A phenylalanine sits on a loop of our target, surrounded by acidic residues, and both chains of an antibody Fv close around it. The target is a colicin immunity domain-containing protein from Pseudomonas.

Here is its sequence: MNSPCVEYRDLMWKYLSGELSVLAFQMSYIDKFKGERRALDEDVFLLLDELFGDADAYTEDEGLLMEDSEFYLDEQRFKEKVKYVFDKLRLKTG

And here is the starting Fv: VH: EVQLQQSGAELVKPGASVKLSCTASGFDLYSSYVHWVKQRPEQGLEWIGRIKPFFGLTKYDPKFQGKATITADTSSNTAYLQLSSLTSEDTAVYYCARGRHLNYWGQGTTLTVSS VL: DIVLTQSQKFMSTSVGDRVSVTCKASQNVKNFLAWYQQKPGQSPKALIYSADNRHSGVPDRFTGSGSGTDFTLTISNVQSEDLAEYFCQQSKVGPFTFGGGTKLEIK

Predicted complex (target, then binder):
């Protein structure tokens, strides 16, 4: 049985382990969260929703990064947040 | 349940400073974006700035540079907006809001600056 | 700053109707455009993010569309509880900016 937590945790692990590129992860995560219809625990939803915002802010466009480097995320900062959320979900799934 | 509980209404004199608070429950402020927004009937909604405690980043609208200071205390799960050198132009309702998409809003704090 | 213009300040409609609220940006904001609802005496409530995505719990009669500079919030099958002011907001470039609002009256 795959709970929502396990599914999102495993997707994040594919990125953190190097199986997925940052762009492949970004696309997959955004599509998965936008299509999410299940009743999630509220704390899980809020973690995933915040990471969705970070995924949406990730860019390789140097113009956007120069324009608002504190709003747009480069890969280093995005990966730090993915690791944080992964660790939180791992604690909930044992 | 998720709540952003803002501090109560303030009545202050011109020239003073005030510090408004926004306490989160049901989620960890550390991992969130917290925005502050000013609302006046004739000027609508104005974004003041945001803090992202996870990254140690704070950004302001240039119009509020020097007027506003946004901070967070992650141990108390509370964000703050300090406004200095108050004038009648600072009379407004101030909201805190969570997330990149401002998807959760506090109830607002009414600030009245009057002599 | 990116200026968002909501050309209609007031709109009047009836229950069951379909209405469209428009928002025009002074610069290309791609899909970084959101819609908020504010009922009298209440704080704003998020409706739409990234131009066309509904937030959780928002009825499907609210639909966002558009990209670039021209955006629309469509409310189908208008209900009496939709009496509110509607704001667009851009998040492509700081400072974030809001439209001037459109007040929807239900007859």
């Amino acid at each position: 049985m795959n709970s929502p937590c396990v599914e999102y945790r495993d997707l994040m692990w594919k990125y953190l382990s190097g199986e997925l590129s940052v762009l492949a992860f970004q696309m997959s995560y955004i599509d998965k969260f936008k299509g999410e219809r299940r009743a999630l625990d509220e704390d899980v939803f809020l973690l995933l929703d915040e990471l969705f915002g970070d995924a949406d802010a990730y860019t390789e466009d140097e113009g956007l990064l120069m324009e608002d480097s504190e709003f747009y995320l480069d890969e280093q900062r995005f990966k730090e947040k993915v690791k944080y959320v992964f660790d939180k979900l791992r604690l909930k799934t044992g | 349940e998720v709540q952003l509980q803002q501090s109560g209404a303030e009545l202050v004199k011109p020239g003073a400073s005030v510090k408004l608070s926004c306490t989160a429950s049901g989620f960890d402020l550390y991992s969130s974006y917290v925005h502050w927004v000013k609302q006046r009937p004739e000027q609508g909604l104005e974004w003041i700035g945001r803090i992202k405690p996870f990254f140690g980043l704070t950004k302001y609208d240039p119009k509020f540079q020097g007027k506003a200071t946004i901070t967070a205390d992650t141990s108390s799960n509370t964000a703050y907006l300090q406004l200095s050198s108050l004038t009648s132009e600072d009379t407004a309702v101030y909201y805190c809001a969570r997330g990149r998409h401002l998807n959760y809003w506090g109830q607002g704090t009414t600030l009245t600056v009057s002599s | 700053d990116i200026v968002l213009t909501q050309s209609q300040k007031f709109m009047s409609t009836s229950v069951g109707d379909r209405v469209s609220v428009t928002c025009k940006a002074s610069q290309n904001v791609k899909n970084f455009l959101a819609w908020y609802q504010q009922k009298p005496g209440q704080s704003p409530k998020a409706l739409i993010y990234s131009a066309d995505n509904r937030h959780s719990g928002v009825p499907d009669r609210f639909t966002g569309s558009g990209s670039g500079t021209d955006f629309t919030l469509t409310i189908s099958n208008v209900q009496s509880e939709d009496l509110a002011e509607y704001f667009c907001q851009q998040s492509k470039v700081g400072p974030f900016t809001f439209g001037g609002g459109t007040k929807l009256e239900i007859k």

Every structure and outcome here is a computed prediction, with no experimental check. Numbering runs sequentially along each chain. Binder residues carry VH or VL, and the rest belong to the target.

Our phenylalanine is F71, and at the start it meets VH Y33, VH R50 and VL F96. The neighbouring helices offer acids, including D49, E50 and D56, alongside the hydrophobic L46, F52 and Y84. Each mutant is built on the best design so far, the working design, and compared with it.

We begin in CDR-L2. With VL S50E in place, predicted binding is about the same as for the starting design. The serine only grazes D56. Glutamate reaches F52 and forms a salt bridge with K34, but it also brings its negative charge near D56. Attraction and repulsion may cancel, and we keep serine.

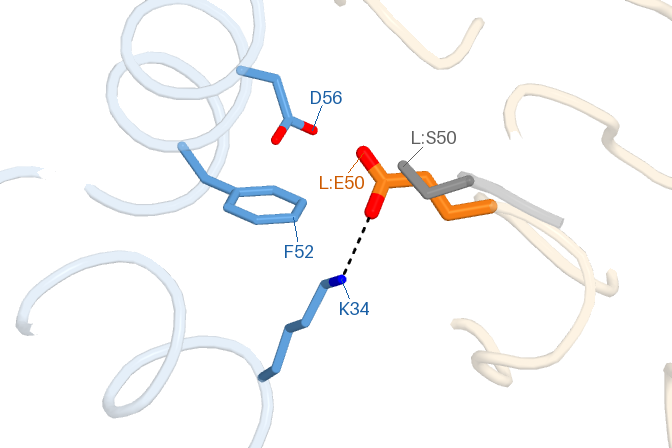
VL S50E, with the old side chain gray, the new one orange, and target residues K34, F52 and D56 blue. In every panel, a dashed line is a polar contact in that particular model; the description keeps to bonds found in a majority of the models.

A mutant pairing VH N103S in CDR-H3 with VL V93I in CDR-L3 is expected to come out level with the working design. Serine loses the asparagine's hydrogen bond to D49, and isoleucine only brushes E67, where valine rested. These losses seem to cost little, but neither edit is kept.

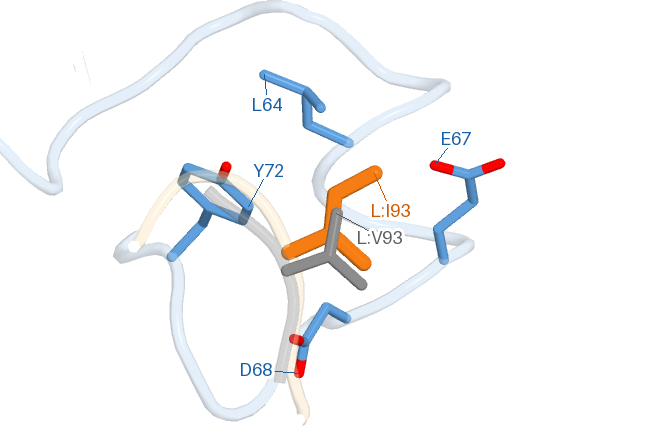
VL V93I beside target residues L64, E67, D68 and Y72.

Now take VH H101Y, in CDR-H3: predicted affinity increases over the working design. Histidine lies against F52. Tyrosine preserves that contact and extends to D56, touching it and donating a hydrogen bond. A longer aromatic side chain with a polar tip plausibly suits this boundary between a ring and an acid. We carry it forward.

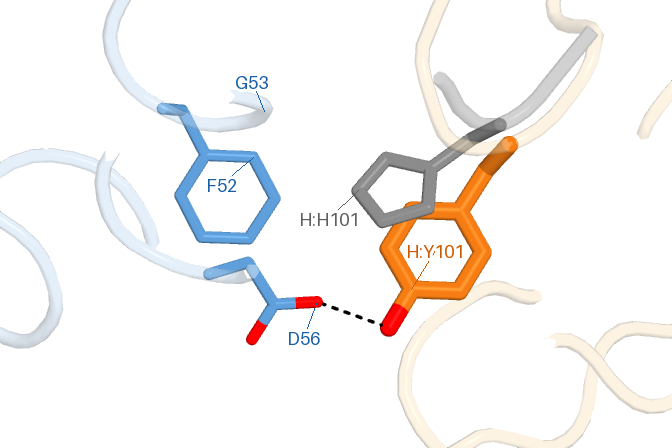
VH H101Y with target residues F52, G53 and D56.

With VH S32P in CDR-H1, modelled binding is essentially unchanged. Proline has no hydroxyl, so the hydrogen bond to E50 gives way to simple packing. Next door, VH Y33 shifts from D54 toward E70 and F71. It looks like an even trade, and the working design stays as it is.

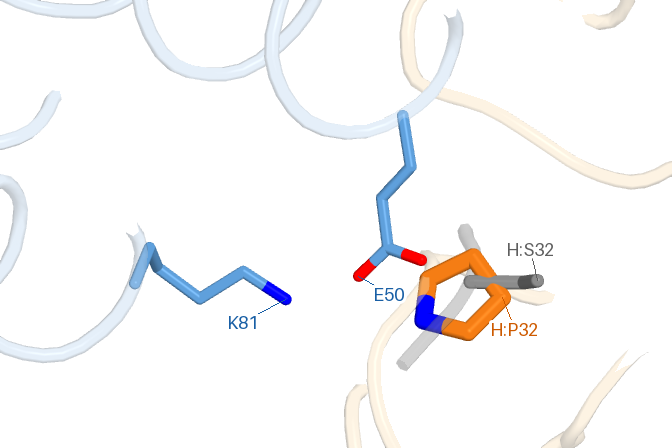
VH S32P near target residues E50 and K81.

If we test VH S31G, in the same loop, it is predicted to tie with the working design. Glycine gives up the serine's hydrogen bond to E50 and its contact with Y84, while the backbone still bonds to K81. A new salt bridge from VH D28 to K88 may compensate. Serine stays.

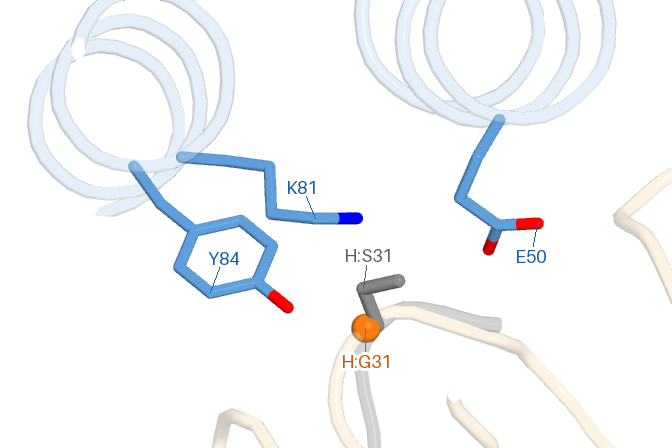
VH S31G among target residues E50, K81 and Y84.

The next mutant combines VH L57T in CDR-H2 with VL N53F in CDR-L2, and computed affinity rises. Leucine lay against E70 and R77; threonine leaves R77 but adds a hydrogen bond to E70. Asparagine leaned only on K34, whereas phenylalanine nestles among F33, K34 and F52. A hydroxyl by an acid and a ring among rings both make chemical sense, though we cannot divide the credit. Both edits join the working design.

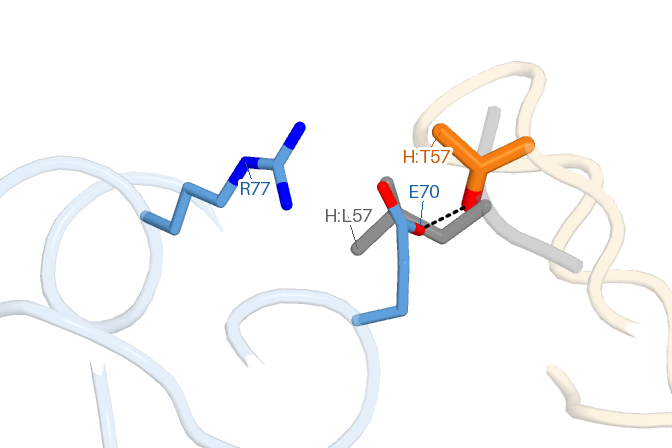
VH L57T beside target residues E70 and R77.

With VH F55L in CDR-H2, predicted binding is weaker than for the working design. The ring spans L73, R77 and K81, while leucine meets E70 instead. Arginine and lysine have long hydrocarbon stems that a flat ring can cover, and losing that cover probably hurts. CDR-H1 also loses contacts with K81 and Y84. We retain phenylalanine.

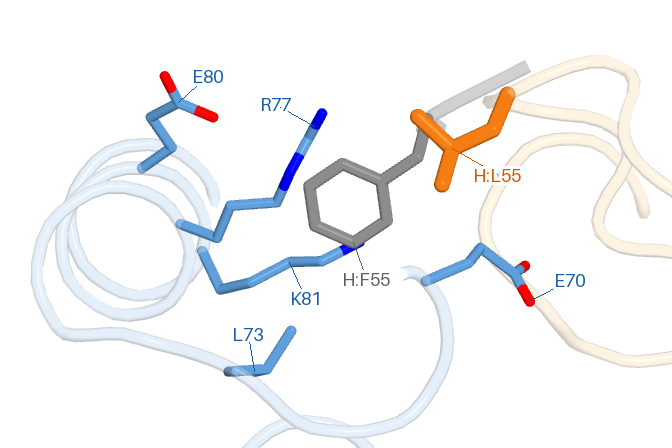
VH F55L with target residues E70, L73, R77, E80 and K81.

Put VH R100M and VH Y101R together in CDR-H3, and the mutant is expected to fall behind the working design. Methionine touches G53 and F71 but lacks the old arginine's contact with A57 and its hydrogen bond to the F71 backbone. The new arginine pairs with D49 and meets F52, abandoning the tyrosine's bond to D56. That salt bridge apparently cannot cover the combined losses, and both edits are dropped.

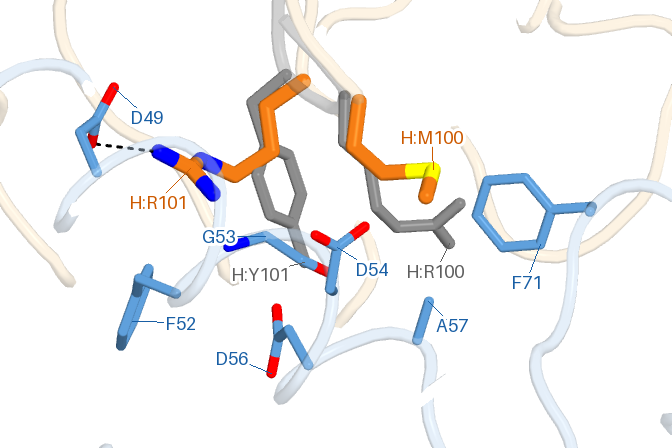
VH R100M and VH Y101R with target residues D49, F52, G53, D54, D56, A57 and F71.

Staying in CDR-H3, we make VH G99R with VH Y104K, and predicted affinity drops sharply. Glycine hardly reached E50, and arginine now forms a salt bridge with D49. But lysine loses the tyrosine's hold on L46, and VH R98 loses its bond to the L46 backbone. Uncovering that leucine could be responsible, as could forcing a large side chain into a glycine position. We keep neither.

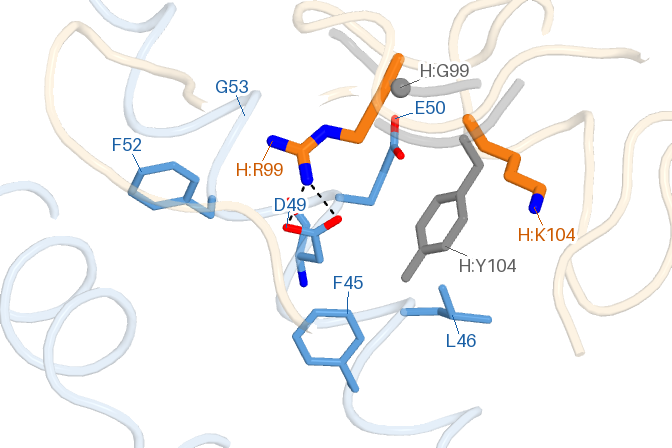
VH G99R and VH Y104K with target residues F45, L46, D49, E50, F52 and G53.

With VH Y33F in CDR-H1, modelled binding weakens. Only a hydroxyl is removed, yet the residue loses its hydrogen bond to D54 and its contacts with E50, settling against F71. VH R50 and VH K52 also trade bonds to the E70 backbone for salt bridges elsewhere. The hydroxyl may help organize this polar network, and tyrosine stays.

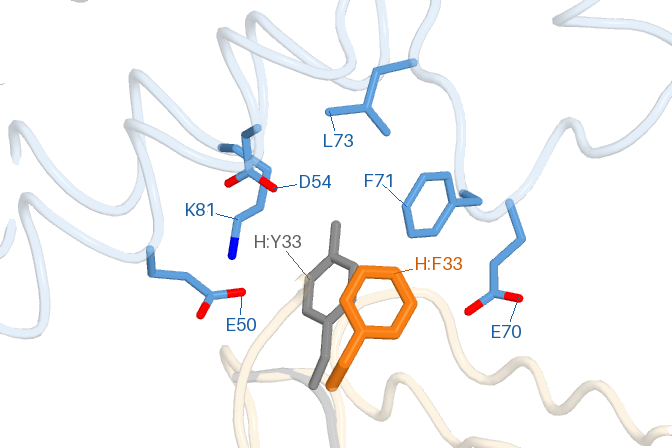
VH Y33F among target residues E50, D54, E70, F71, L73 and K81.

If VH S32P returns alongside VL L33F in CDR-L1, the pair is predicted to come out ahead of the working design. Proline again replaces a hydrogen bond to E50 with packing, VH Y33 moves toward E70 and F71, and VH R50 gains a salt bridge with D68. Neither side chain at VL 33 makes lasting contact with the target. Since proline alone was neutral in an earlier background, the contacts don't explain the gain. We carry both edits forward.

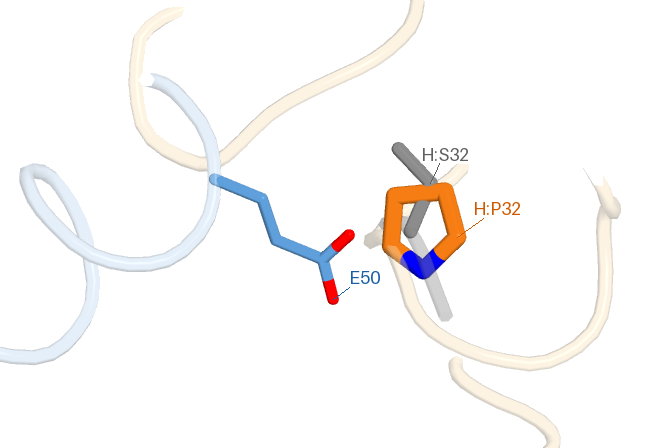
VH S32P beside target residue E50.

Now take VL F32K in CDR-L1 with VL V93R in CDR-L3: computed affinity matches the working design. Lysine exchanges the ring's contact with Y72 for a salt bridge with D56, and arginine pairs with E67, which valine only skimmed. Charged groups must shed water to pair up, and that cost, with the lost ring contact, may absorb the benefit. Neither edit is adopted.

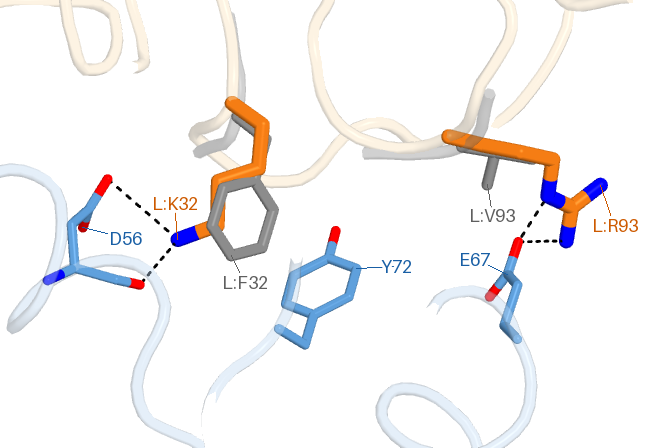
VL F32K and VL V93R with target residues D56, E67 and Y72.

With VH S31G in place again, now beside the proline, predicted binding is still about the same as for the working design. The side-chain contacts with E50 and Y84 disappear, and the backbone bond to K81 survives. The side chain seems dispensable in both backgrounds, but removing it gains nothing, so it stays.

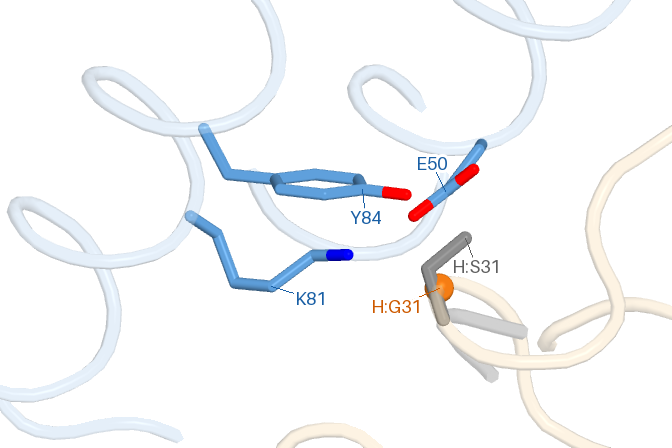
VH S31G with target residues E50, K81 and Y84.

Test VH F54W in CDR-H2, and we expect it to run level with the working design. Phenylalanine lies across E80, K81 and Y84, while the bulkier tryptophan holds only Y84. Some CDR-H1 contacts go too, perhaps offset by VH R100 engaging D54 and A57. We stay with phenylalanine.

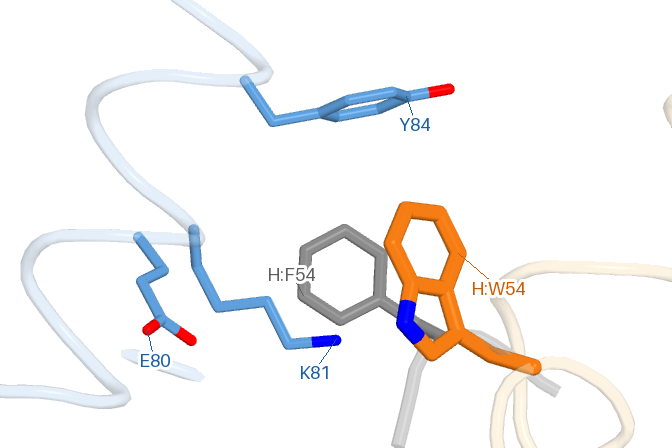
VH F54W near target residues E80, K81 and Y84.

For VH D28Y, in CDR-H1, predicted affinity falls far below that of the working design. Aspartate only brushes Y84, and tyrosine finds no stable partner, so direct contacts don't explain a loss this large. VH S31 does lose its bonds to E50 and K81, which suggests a disturbed loop. Aspartate remains.

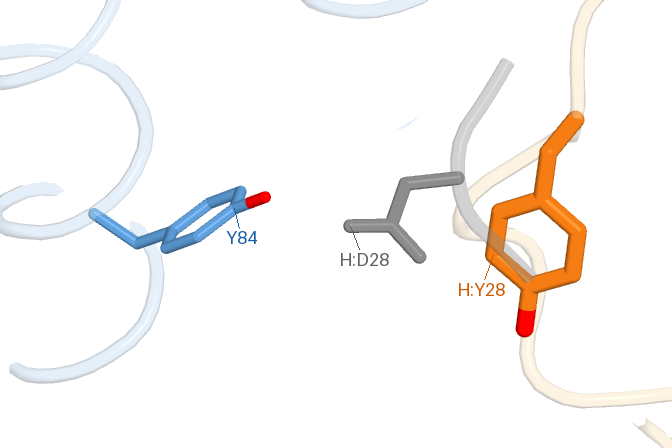
VH D28Y with target residue Y84.

With VH F55Y in CDR-H2 and VL F53I in CDR-L2, modelled binding is weaker. Tyrosine keeps L73 and R77 and bonds to the R77 backbone, but lets go of K81. Isoleucine keeps K34 and F52 but no longer reaches F33. Each covers less of its patch than phenylalanine did, so either could be responsible. Both are set aside.

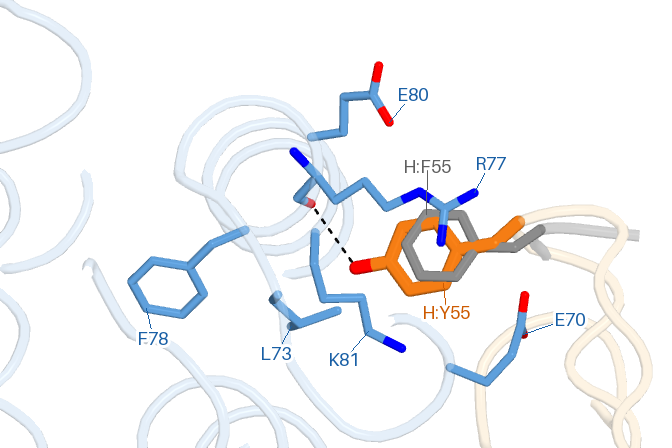
VH F55Y among target residues E70, L73, R77, F78, E80 and K81.

If we combine VL V93L and VL F96L in CDR-L3, the mutant is predicted to beat the working design. At VL 93, leucine rests against E67, which valine scarcely reached. At VL 96, leucine maintains the ring's contact with F71, and elsewhere VH R100 picks up A57. A better fit around the target's loop is plausible, though neither edit is tested alone. We keep both.

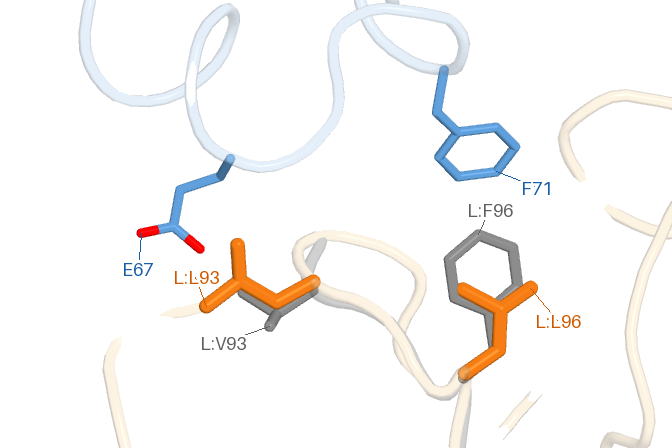
VL V93L and VL F96L beside target residues E67 and F71.

Take VH Y104I in CDR-H3 with VL F53R in CDR-L2, and computed affinity decreases steeply. Isoleucine only grazes L46, where tyrosine sat firmly. Arginine gives up F33 and F52 and puts a positive charge beside K34. Lost hydrophobic contact and charge repulsion may both contribute, and neither edit is kept.

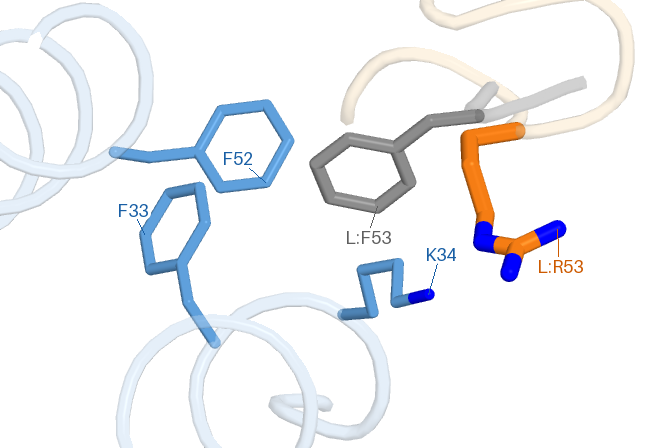
VL F53R with target residues F33, K34 and F52.

The best design overall therefore carries VH S32P, VH L57T and VH H101Y, together with VL L33F, VL N53F, VL V93L and VL F96L. It is predicted to bind far better than the starting Fv, with a confidently modelled interface.

Here is its sequence: VH: EVQLQQSGAELVKPGASVKLSCTASGFDLYSPYVHWVKQRPEQGLEWIGRIKPFFGTTKYDPKFQGKATITADTSSNTAYLQLSSLTSEDTAVYYCARGRYLNYWGQGTTLTVSS VL: DIVLTQSQKFMSTSVGDRVSVTCKASQNVKNFFAWYQQKPGQSPKALIYSADFRHSGVPDRFTGSGSGTDFTLTISNVQSEDLAEYFCQQSKLGPLTFGGGTKLEIK

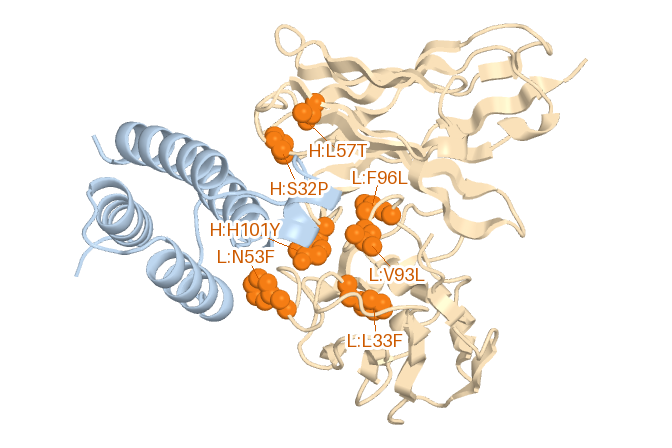
The whole final complex, with the target pale blue, the binder pale orange, and side chains that differ from the start as orange spheres.

So what does this target want? Along its helices, the predictions favor aromatic cover: VH F55 over L73, R77 and K81, and, on the evidence of paired edits, VH Y104 on L46 and VL F53 among F33, K34 and F52. Around F71 and its loop, they favor VH Y33 with its hydroxyl intact, and leucines at VL 93 and VL 96 taken together. Proline at VH 32 is favored in company with phenylalanine at VL 33.

Near the acids, the predictions favor well-placed hydrogen bond donors, most clearly VH Y101 facing D56. VH R50, VH K52 and VH R98 already supply salt bridges, and no mutant that introduces a charged residue improves predicted binding, however acidic this surface looks.

The predictions argue against swapping the ring at VH 55 for leucine, or the aspartate at VH 28 for tyrosine. With less certainty about the individual edits, they also warn against crowding VH G99, uncovering L46 and placing a positive charge next to K34.